# Fitting a minibinder to the loops and tyrosines of an AIG2-like protein

A surface built from loops and the flanks of helices poses two chemical problems at once. Its tyrosine rings and aliphatic side chains offer something to bury, but among them lie polar groups that need new hydrogen-bond partners once water is displaced. The target here, a bacterial gamma-glutamylcyclotransferase AIG2-like domain-containing protein, presented such a surface to a 93-residue minibinder.

Target sequence: MDNSNQRLNDVFFYGLYMDEEILKNKNVEPRNKRVAFANDYQLRIGNMATLLRKKDSQAYGLVYSLTHDEIDTLYKKSGLTDYISESILVELDDGSKIATLCCILLNEPSSSESNPEYFKKLKLCMESYNLPLPTTV

Starting binder sequence: MSPKELLQEVLKELMDELAKKVSKEEAAPVVKILKKAQKEVKKAKDDEEVMEVFVEMLEDIKAIKKEGKLSPGVNKLAEKAFGKYRQGVGNLP

In silico complex, binder last:
């Protein structure tokens, strides 16, 4: 993938795709790392992770600048077509707010879905980035 | 375990689960797709080609779902198996 001539997009990652090693193994370059959180969103880990609107909740993660082709590599080309891209406002460490692309599930996980192994991995990942630990949902 | 070996394991496990838990008629449309994927993954030369086999299989399954040929029971077994593959190759966002 040649991303030298492509526009960069700020992408908010709330799940395991925030992990630089995972991104680099997929030939995606995680540029301009910024700690961020989305107000009024809550992490939900069904079989796969997503964000749900929830008043007074926060979802923490990382923002990276990626090309459109890199985003496609992570989602469309990996068969993750149940995710849709939304524009989500996130707050950075300095209190500034930026609009980001955020991929969330089109359909909410059913109440019976869970993925404890994913949650365990995400906890370790977020700890390594000094982010608040995710709560179980 | 390599992505190729993992996909081969997941496909075999799903085929076995379908044989145990659903009728032959109910499973047949998905089993056809899984057998095609098993042949293609053997030919795959690298991790990218393995992912392409996986994606094509998912598209084929989506197509039979649109045709009303994918029962909820078969779909549930398939999604569990495919989740195992995704988790093993770091394909869970």
């Amino acid at each position: 993938m040649d991303n030298s001539n492509q526009r960069l997009n700020d992408v908010f990652f709330y799940g395991l795709y925030m992990d630089e090693e995972i991104l680099k193994n997929k030939n995606v370059e995680p540029r301009n790392k910024r700690v961020a959180f989305a107000n009024d969103y809550q992490l939900r880990i069904g079989n796969m992770a997503t964000l749900l609107r929830k008043k007074d909740s926060q979802a923490y993660g990382l923002v990276y600048s990626l090309t459109h082709d890199e985003i496609d590599t992570l989602y469309k080309k990996s068969g993750l077509t149940d995710y849709i891209s939304e524009s989500i406002l996130v707050e950075l460490d300095d209190g500034s707010k930026i609009a980001t692309l955020c991929c969330i599930l089109l359909n909410e996980p059913s109440s019976s879905e869970s993925n404890p192994e994913y949650f365990k991995k995400l906890k370790l990942c977020m700890e390594s980035y000094n982010l608040p630990l995710p709560t179980t949902v | 375990m390599s992505p190729k070996e993992l996909l081969q394991e997941v496909l075999k496990e799903l085929m076995d689960e379908l044989a145990k838990k659903v009728s032959k008629e109910e499973a047949a449309p998905v089993v056809k797709i899984l057998k095609k994927a098993q042949k293609e993954v053997k030919k795959a030369k690298d991790d990218e080609e393995v992912m392409e086999v996986f994606v094509e299989m998912l598209e084929d399954i989506k197509a039979i779902k649109k045709e009303g040929k994918l029962s909820p029971g078969v779909n549930k077994l398939a999604e569990k198996a495919f989740g195992k593959y995704r988790q093993g190759v770091g394909n869970l966002p």

All structures and effects on binding were computed, by predicting and assessing each interface, and none was measured.

In the starting model, binder helix 3 laid M51, V55 and L58 against target S78 and G79, whose backbone also took hydrogen bonds from R86 on binder helix 4. In the binder's C-terminal tail, G90 and N91 hydrogen-bonded to target K26 and Y17 respectively, L92 rested on target M48 and Y118, and P93 sat among target Y17, Y75, L80 and Y83.

## Helix 4 and the tail

Round 1 tried D46S/E79Q/Q87V, and predicted binding was essentially unchanged. Binder positions 46, in a loop, and 79, on helix 4, had no lasting contact before or after. Further along helix 4, Q87 had grazed target E117 and K121, and valine only grazed K121. The starting design remained the parent sequence.

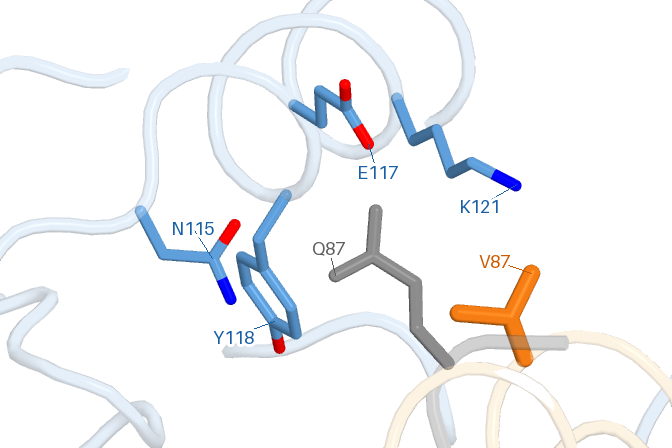
Q87V is shown with the old side chain in gray, the new one in orange and target N115, E117, Y118 and K121 in blue. Each close-up shows one of several predicted models, with close polar atoms joined by dashes; the text goes by what most predictions agree on, which may be fewer bonds.

In round 2, V55L/R86P/V89M gave a far poorer predicted binder, which could not be placed reliably on the target. Proline cannot supply arginine's hydrogen bonds and tends to break helices, making it the likeliest culprit. However, the larger side chains at binder position 55, against target S78 and G79, and at 89, beside target K26, may have contributed.

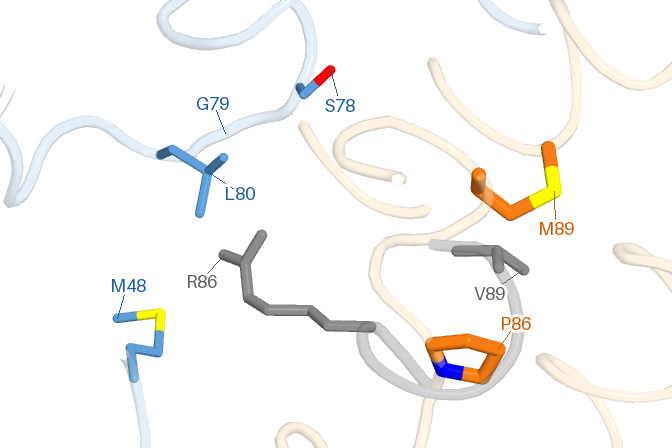
R86P and V89M are overlaid on the earlier design's pose, near target M48, S78, G79 and L80.

Round 3, D46S/G83A/N91Y, produced a better predicted binder and became the parent sequence. Alanine at 83 set a methyl group against target N47, where glycine had made no steady contact, and may also have stiffened helix 4. Tyrosine at 91 traded a hydrogen bond to target Y17 for light contact with Y17, L74, S78 and L80. Binder S46 stayed out of the interface, while K76 gained a hydrogen bond to target S112. No one substitution could be credited.

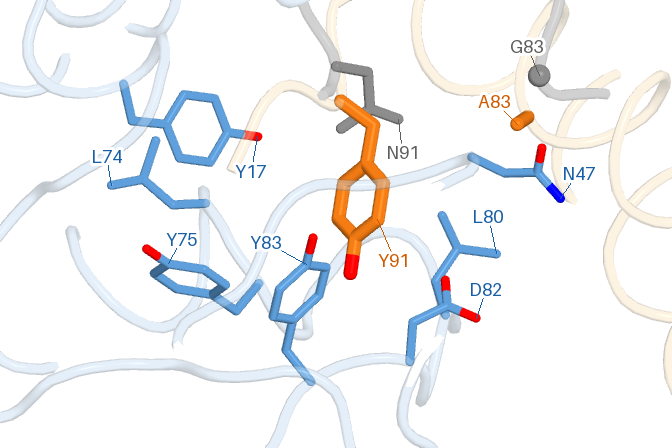
N91Y and G83A are shown with target Y17, N47, L74, Y75 and L80.

E79D/K80Y/Y91V made a poorer predicted binder in round 4. Binder position 79 remained an acid near another acid, target D82 in place of E113, and position 80 still only brushed target N47. Valine at 91 settled against target S78 and L80 but no longer reached Y17 or L74, so the ring's breadth may have mattered.

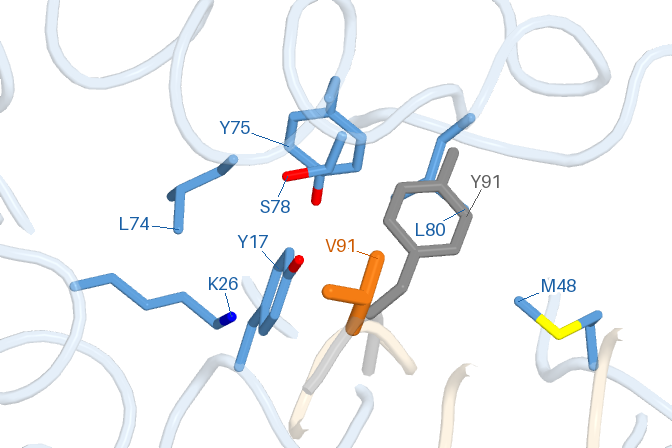
Y91V is shown among target Y17, K26, L74, S78 and L80.

Round 5 introduced V55N/V89L/P93W, a much poorer predicted binder with no dependable docking. Binder P93 had nestled among target Y17, Y75 and Y83, a space that tryptophan may have overfilled. Asparagine also put a polar amide where binder V55 had covered target G79, whereas V89 had only skimmed target K26.

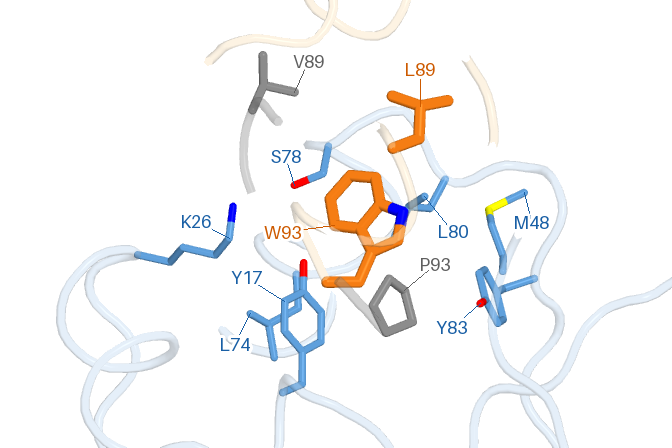
P93W and V89L are shown with target Y17, K26, L80 and Y83.

Round 6, A83N/G90L/L92Q, also yielded a far poorer predicted binder, and its placement was uncertain. Amides replaced the nonpolar groups that had met target N47 and Y118. Leucine at 90 may also have restricted the turn that presented the binder's backbone to target K26, but these effects could not be separated.

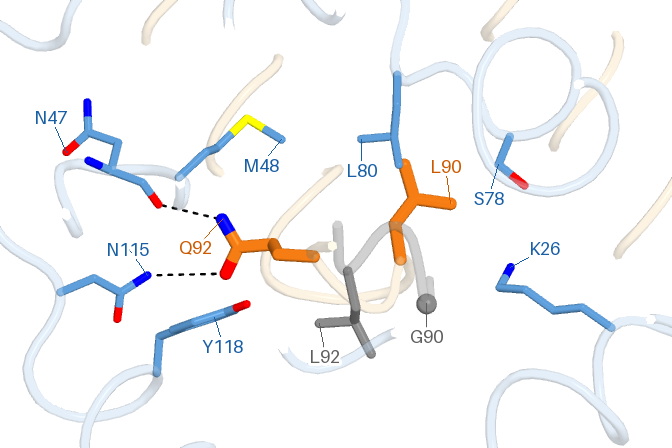
L92Q and G90L are shown near target K26, M48 and Y118.

In round 7, E79Q/Q87V gave a better predicted binder, which was carried forward as the parent sequence. Glutamine at 79 removed a negative charge near target E113 and lightly touched N47. Valine at 87 gave up a hydrogen bond to target N115 but lay against both Y118 and K121. These substitutions had made no difference alongside D46S in round 1. Presumably G83A/N91Y had since seated helix 4 so that its charge and packing counted.

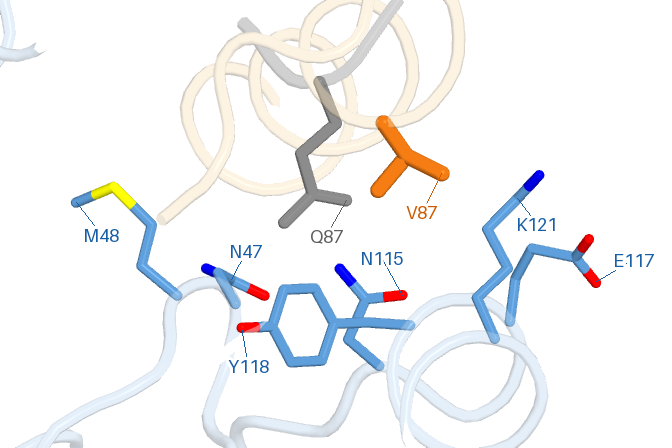
Q87V is shown beside target N115, E117, Y118 and K121.

## Around the target's S78–L80 segment

Round 8 combined L58G/R86A/Y91N into a far poorer predicted binder. Alanine at 86 lost arginine's hydrogen bonds to the backbone of target S78 and G79, along with its contact with L80. Glycine at 58 gave up a marginal contact with target G79, and asparagine at 91 offered a hydrogen bond to target K26 where the ring had leaned on K26 and S78. Binder K62 also lost its hydrogen bond to target T81.

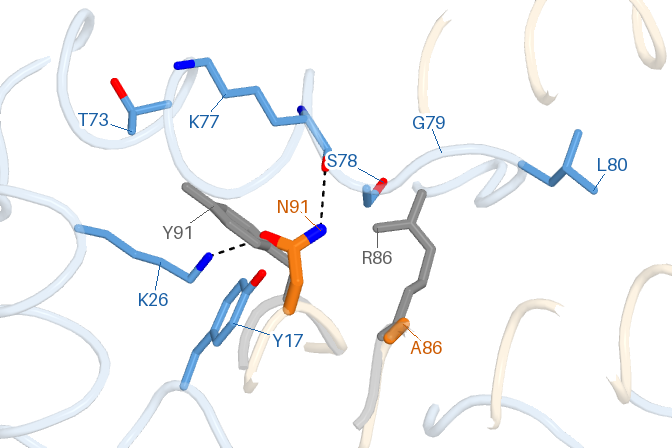
Y91N and R86A are shown with target K26, S78, G79 and L80.

With V55G/A83G/R86V, round 9 was again a much poorer predicted binder. Positions 55 and 86 both let go of target S78 and G79, and glycine at 83 no longer covered target N47. The binder shifted, making new contacts around target S112 while its Y91 came off target K26 and S78. Together, the replaced side chains had apparently held it in register.

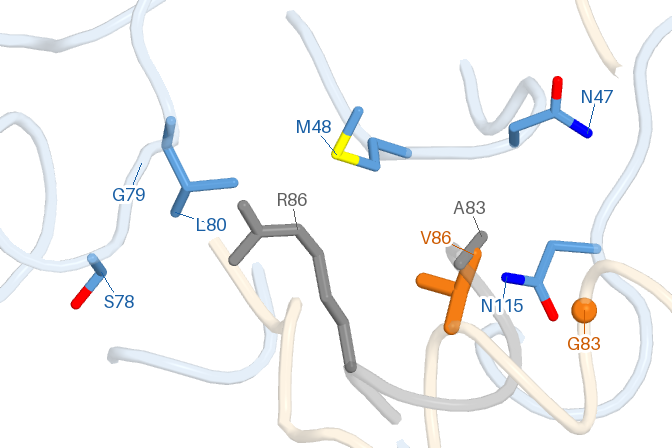
R86V and A83G are shown with target N47, M48, S78, G79 and N115.

Round 10 tested R86M/Y91I, a far poorer predicted binder. Both new side chains lay against target L80, and isoleucine also reached S78, so nonpolar contact survived. Methionine, however, could not donate hydrogen bonds to the target backbone, and isoleucine missed target K26. Hydrophobic bulk alone seemed insufficient here.

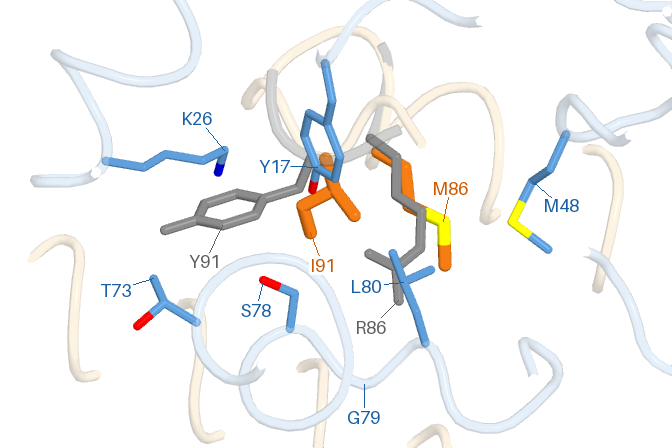
Y91I and R86M are shown near target K26, S78, G79 and L80.

In round 11, L58G/Y91N was a poorer predicted binder. Asparagine hydrogen-bonded to target Y17, K26 and S78, yet this apparently did not offset losing the ring and putting a flexible glycine into helix 3. The variant differed from round 8 only in keeping binder R86, so its milder decline pointed to the arginine's value.

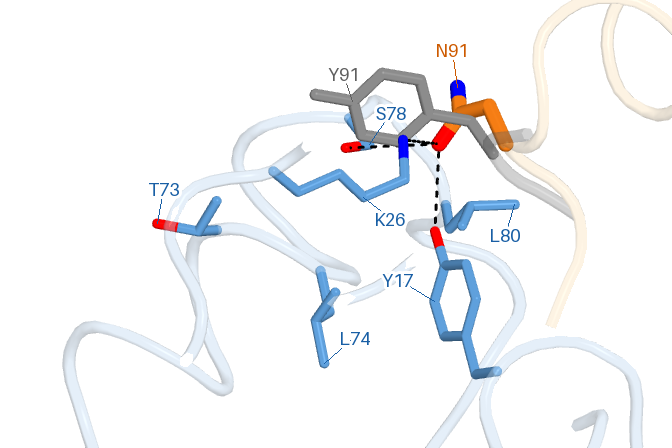
Y91N is shown with target Y17, K26, S78 and L80.

Round 12, R86A/Y91N, gave a far poorer predicted binder. Alanine again had no lasting contact, and asparagine bonded to target K26, while binder G90 lost its own bond to that lysine. Binder L58 now rested on target G79, but keeping it did not make up for the other two substitutions from round 8.

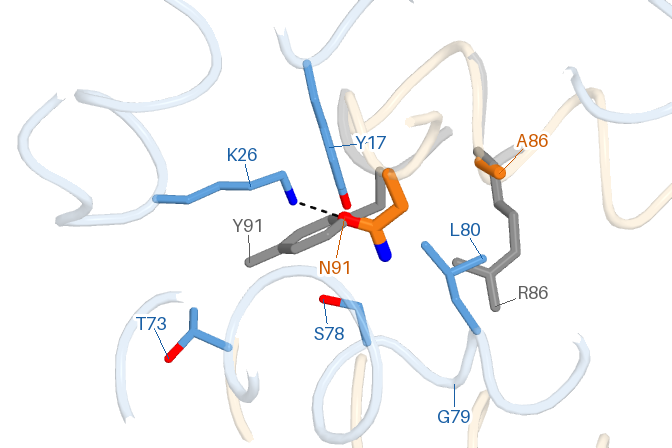
Y91N and R86A are shown beside target Y17, K26, S78 and G79.

## The target's Y118 face and the flanking contacts

V55I/L92E, in round 13, was a much poorer predicted binder. Isoleucine at 55 kept contact with target S78 but lost G79. Glutamate at 92 touched target M48 and Y118 just as leucine had, so the contacts alone explained little. A plausible cost was stripping water from a carboxylate to hold it against largely nonpolar neighbours.

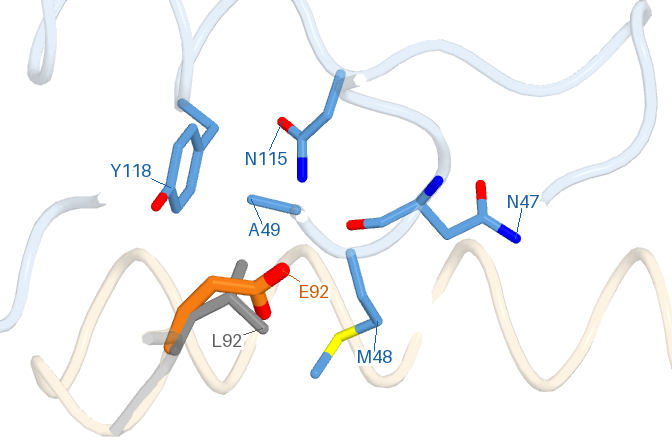
L92E is shown with target N47, M48, N115 and Y118.

Round 14 brought K76Q/V87Q/Y91N and a far poorer predicted binder. Glutamine at 76 preserved the hydrogen bond to target S112. Glutamine at 87 stayed on target Y118 but exchanged packing against K121 for a bond to N115, while asparagine at 91 bonded to target K26. Binder V55 and R86 both lost hold of target S78, suggesting that the changes had loosened distant contacts too.

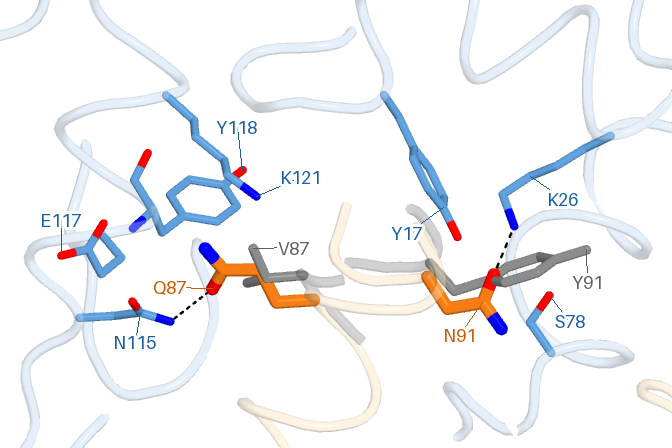
V87Q and Y91N are shown with target K26, S78, N115, Y118 and K121.

In round 15, K80H/V87A produced a far poorer predicted binder, with no trustworthy bound arrangement. Binder K80 had scarcely met target N47, whereas V87 had covered target Y118 and K121. Trimming valine to alanine was therefore the more likely cause, though it was not tested alone.

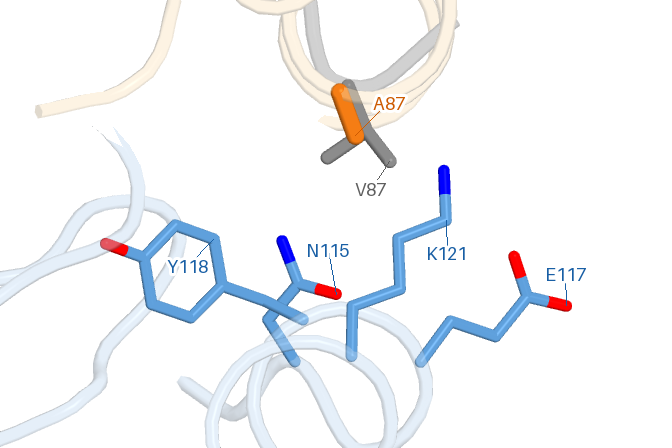
V87A is shown near target N115, E117, Y118 and K121.

## Across the target's G79 and N47 loops

Round 16, L58R/K80A, was likewise a much poorer predicted binder and could not be docked with confidence. Arginine placed a long, charged side chain on helix 3 beside target G79, where it may have fitted badly. Binder K80 had also been replaced in round 15, however, so a role for that lysine could not be excluded.

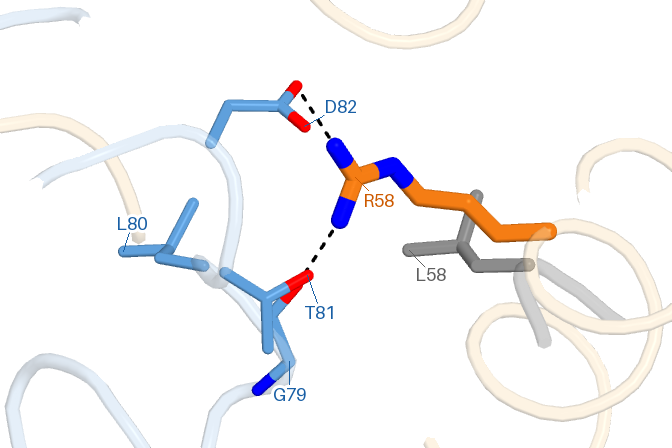
L58R is shown beside target G79, L80, T81 and D82.

M15L/Y91N gave a poorer predicted binder in round 17. Position 15, on binder helix 1, had no steady target contact with either residue. Asparagine at 91 merely brushed target Y17, K26, S78 and L80, where tyrosine had pressed against K26 and S78. Barring an indirect effect of M15L, this was the clearest evidence for the ring.

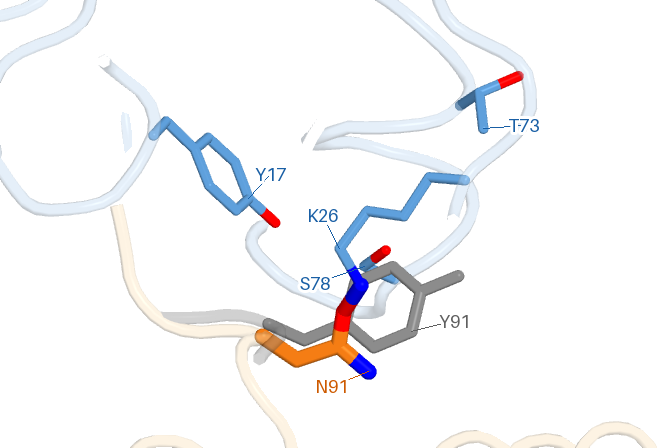
Y91N is shown with target Y17, K26, T73 and S78.

Round 18 tried A83L/R86Y, a comparable predicted binder that left the parent sequence in place. Tyrosine at 86 reproduced the hydrogen bonds to the backbone of target S78 and G79 and lay against M48 and L80. Leucine at 83 covered target N47 and M48, while binder V87 lost contact with target Y118 and K121. At least alongside that leucine, position 86 seemed to need reach and hydrogen bonding more than positive charge.

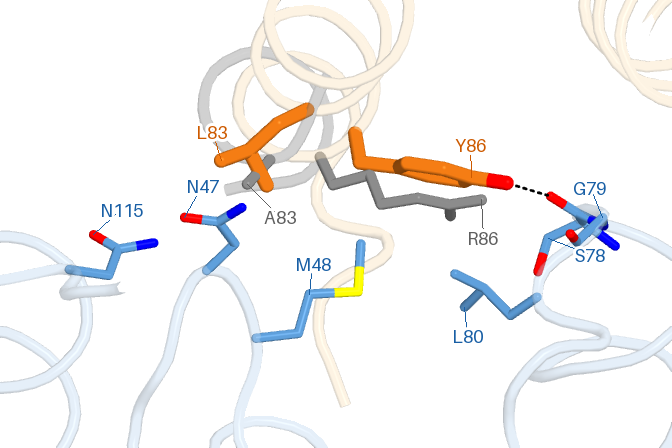
R86Y and A83L are shown with target N47, M48, S78, G79 and L80.

## The whole interface

The best design came from round 7. It carried D46S/E79Q/G83A/Q87V/N91Y and was a far better predicted binder than the start, with a confidently modelled interface.

Final binder sequence: MSPKELLQEVLKELMDELAKKVSKEEAAPVVKILKKAQKEVKKAKSDEEVMEVFVEMLEDIKAIKKEGKLSPGVNKLAQKAFAKYRVGVGYLP

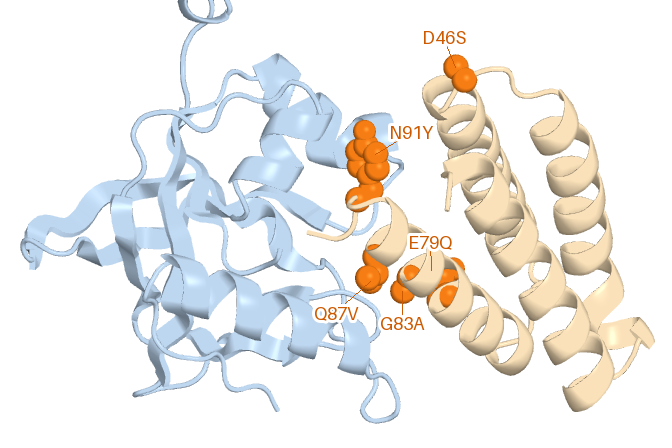
The final complex is shown with the target in pale blue, the binder in pale orange and the side chains that differ from the start as orange spheres.

The predictions favored a long side chain at binder position 86, arginine or possibly tyrosine, able to hydrogen-bond to the backbone of target S78 and G79 while covering L80. Around it, they favored valine at 55 against the same segment, a nonpolar residue at 83 against target N47, valine at 87 against target Y118 and K121, and a neutral residue at 79. In the tail, the preferred pattern was glycine at 90, tyrosine at 91 across target K26 and S78, leucine at 92 on target M48 and Y118, and proline at 93 among the target's tyrosines.

They disfavored removing the hydrogen-bond donor at binder position 86, shrinking 87 or 91, introducing charge at 58 or 92, and adding bulk at 90 or 93. Most of these preferences were inferred from combined substitutions, and those at 86 and 91 had the firmest support.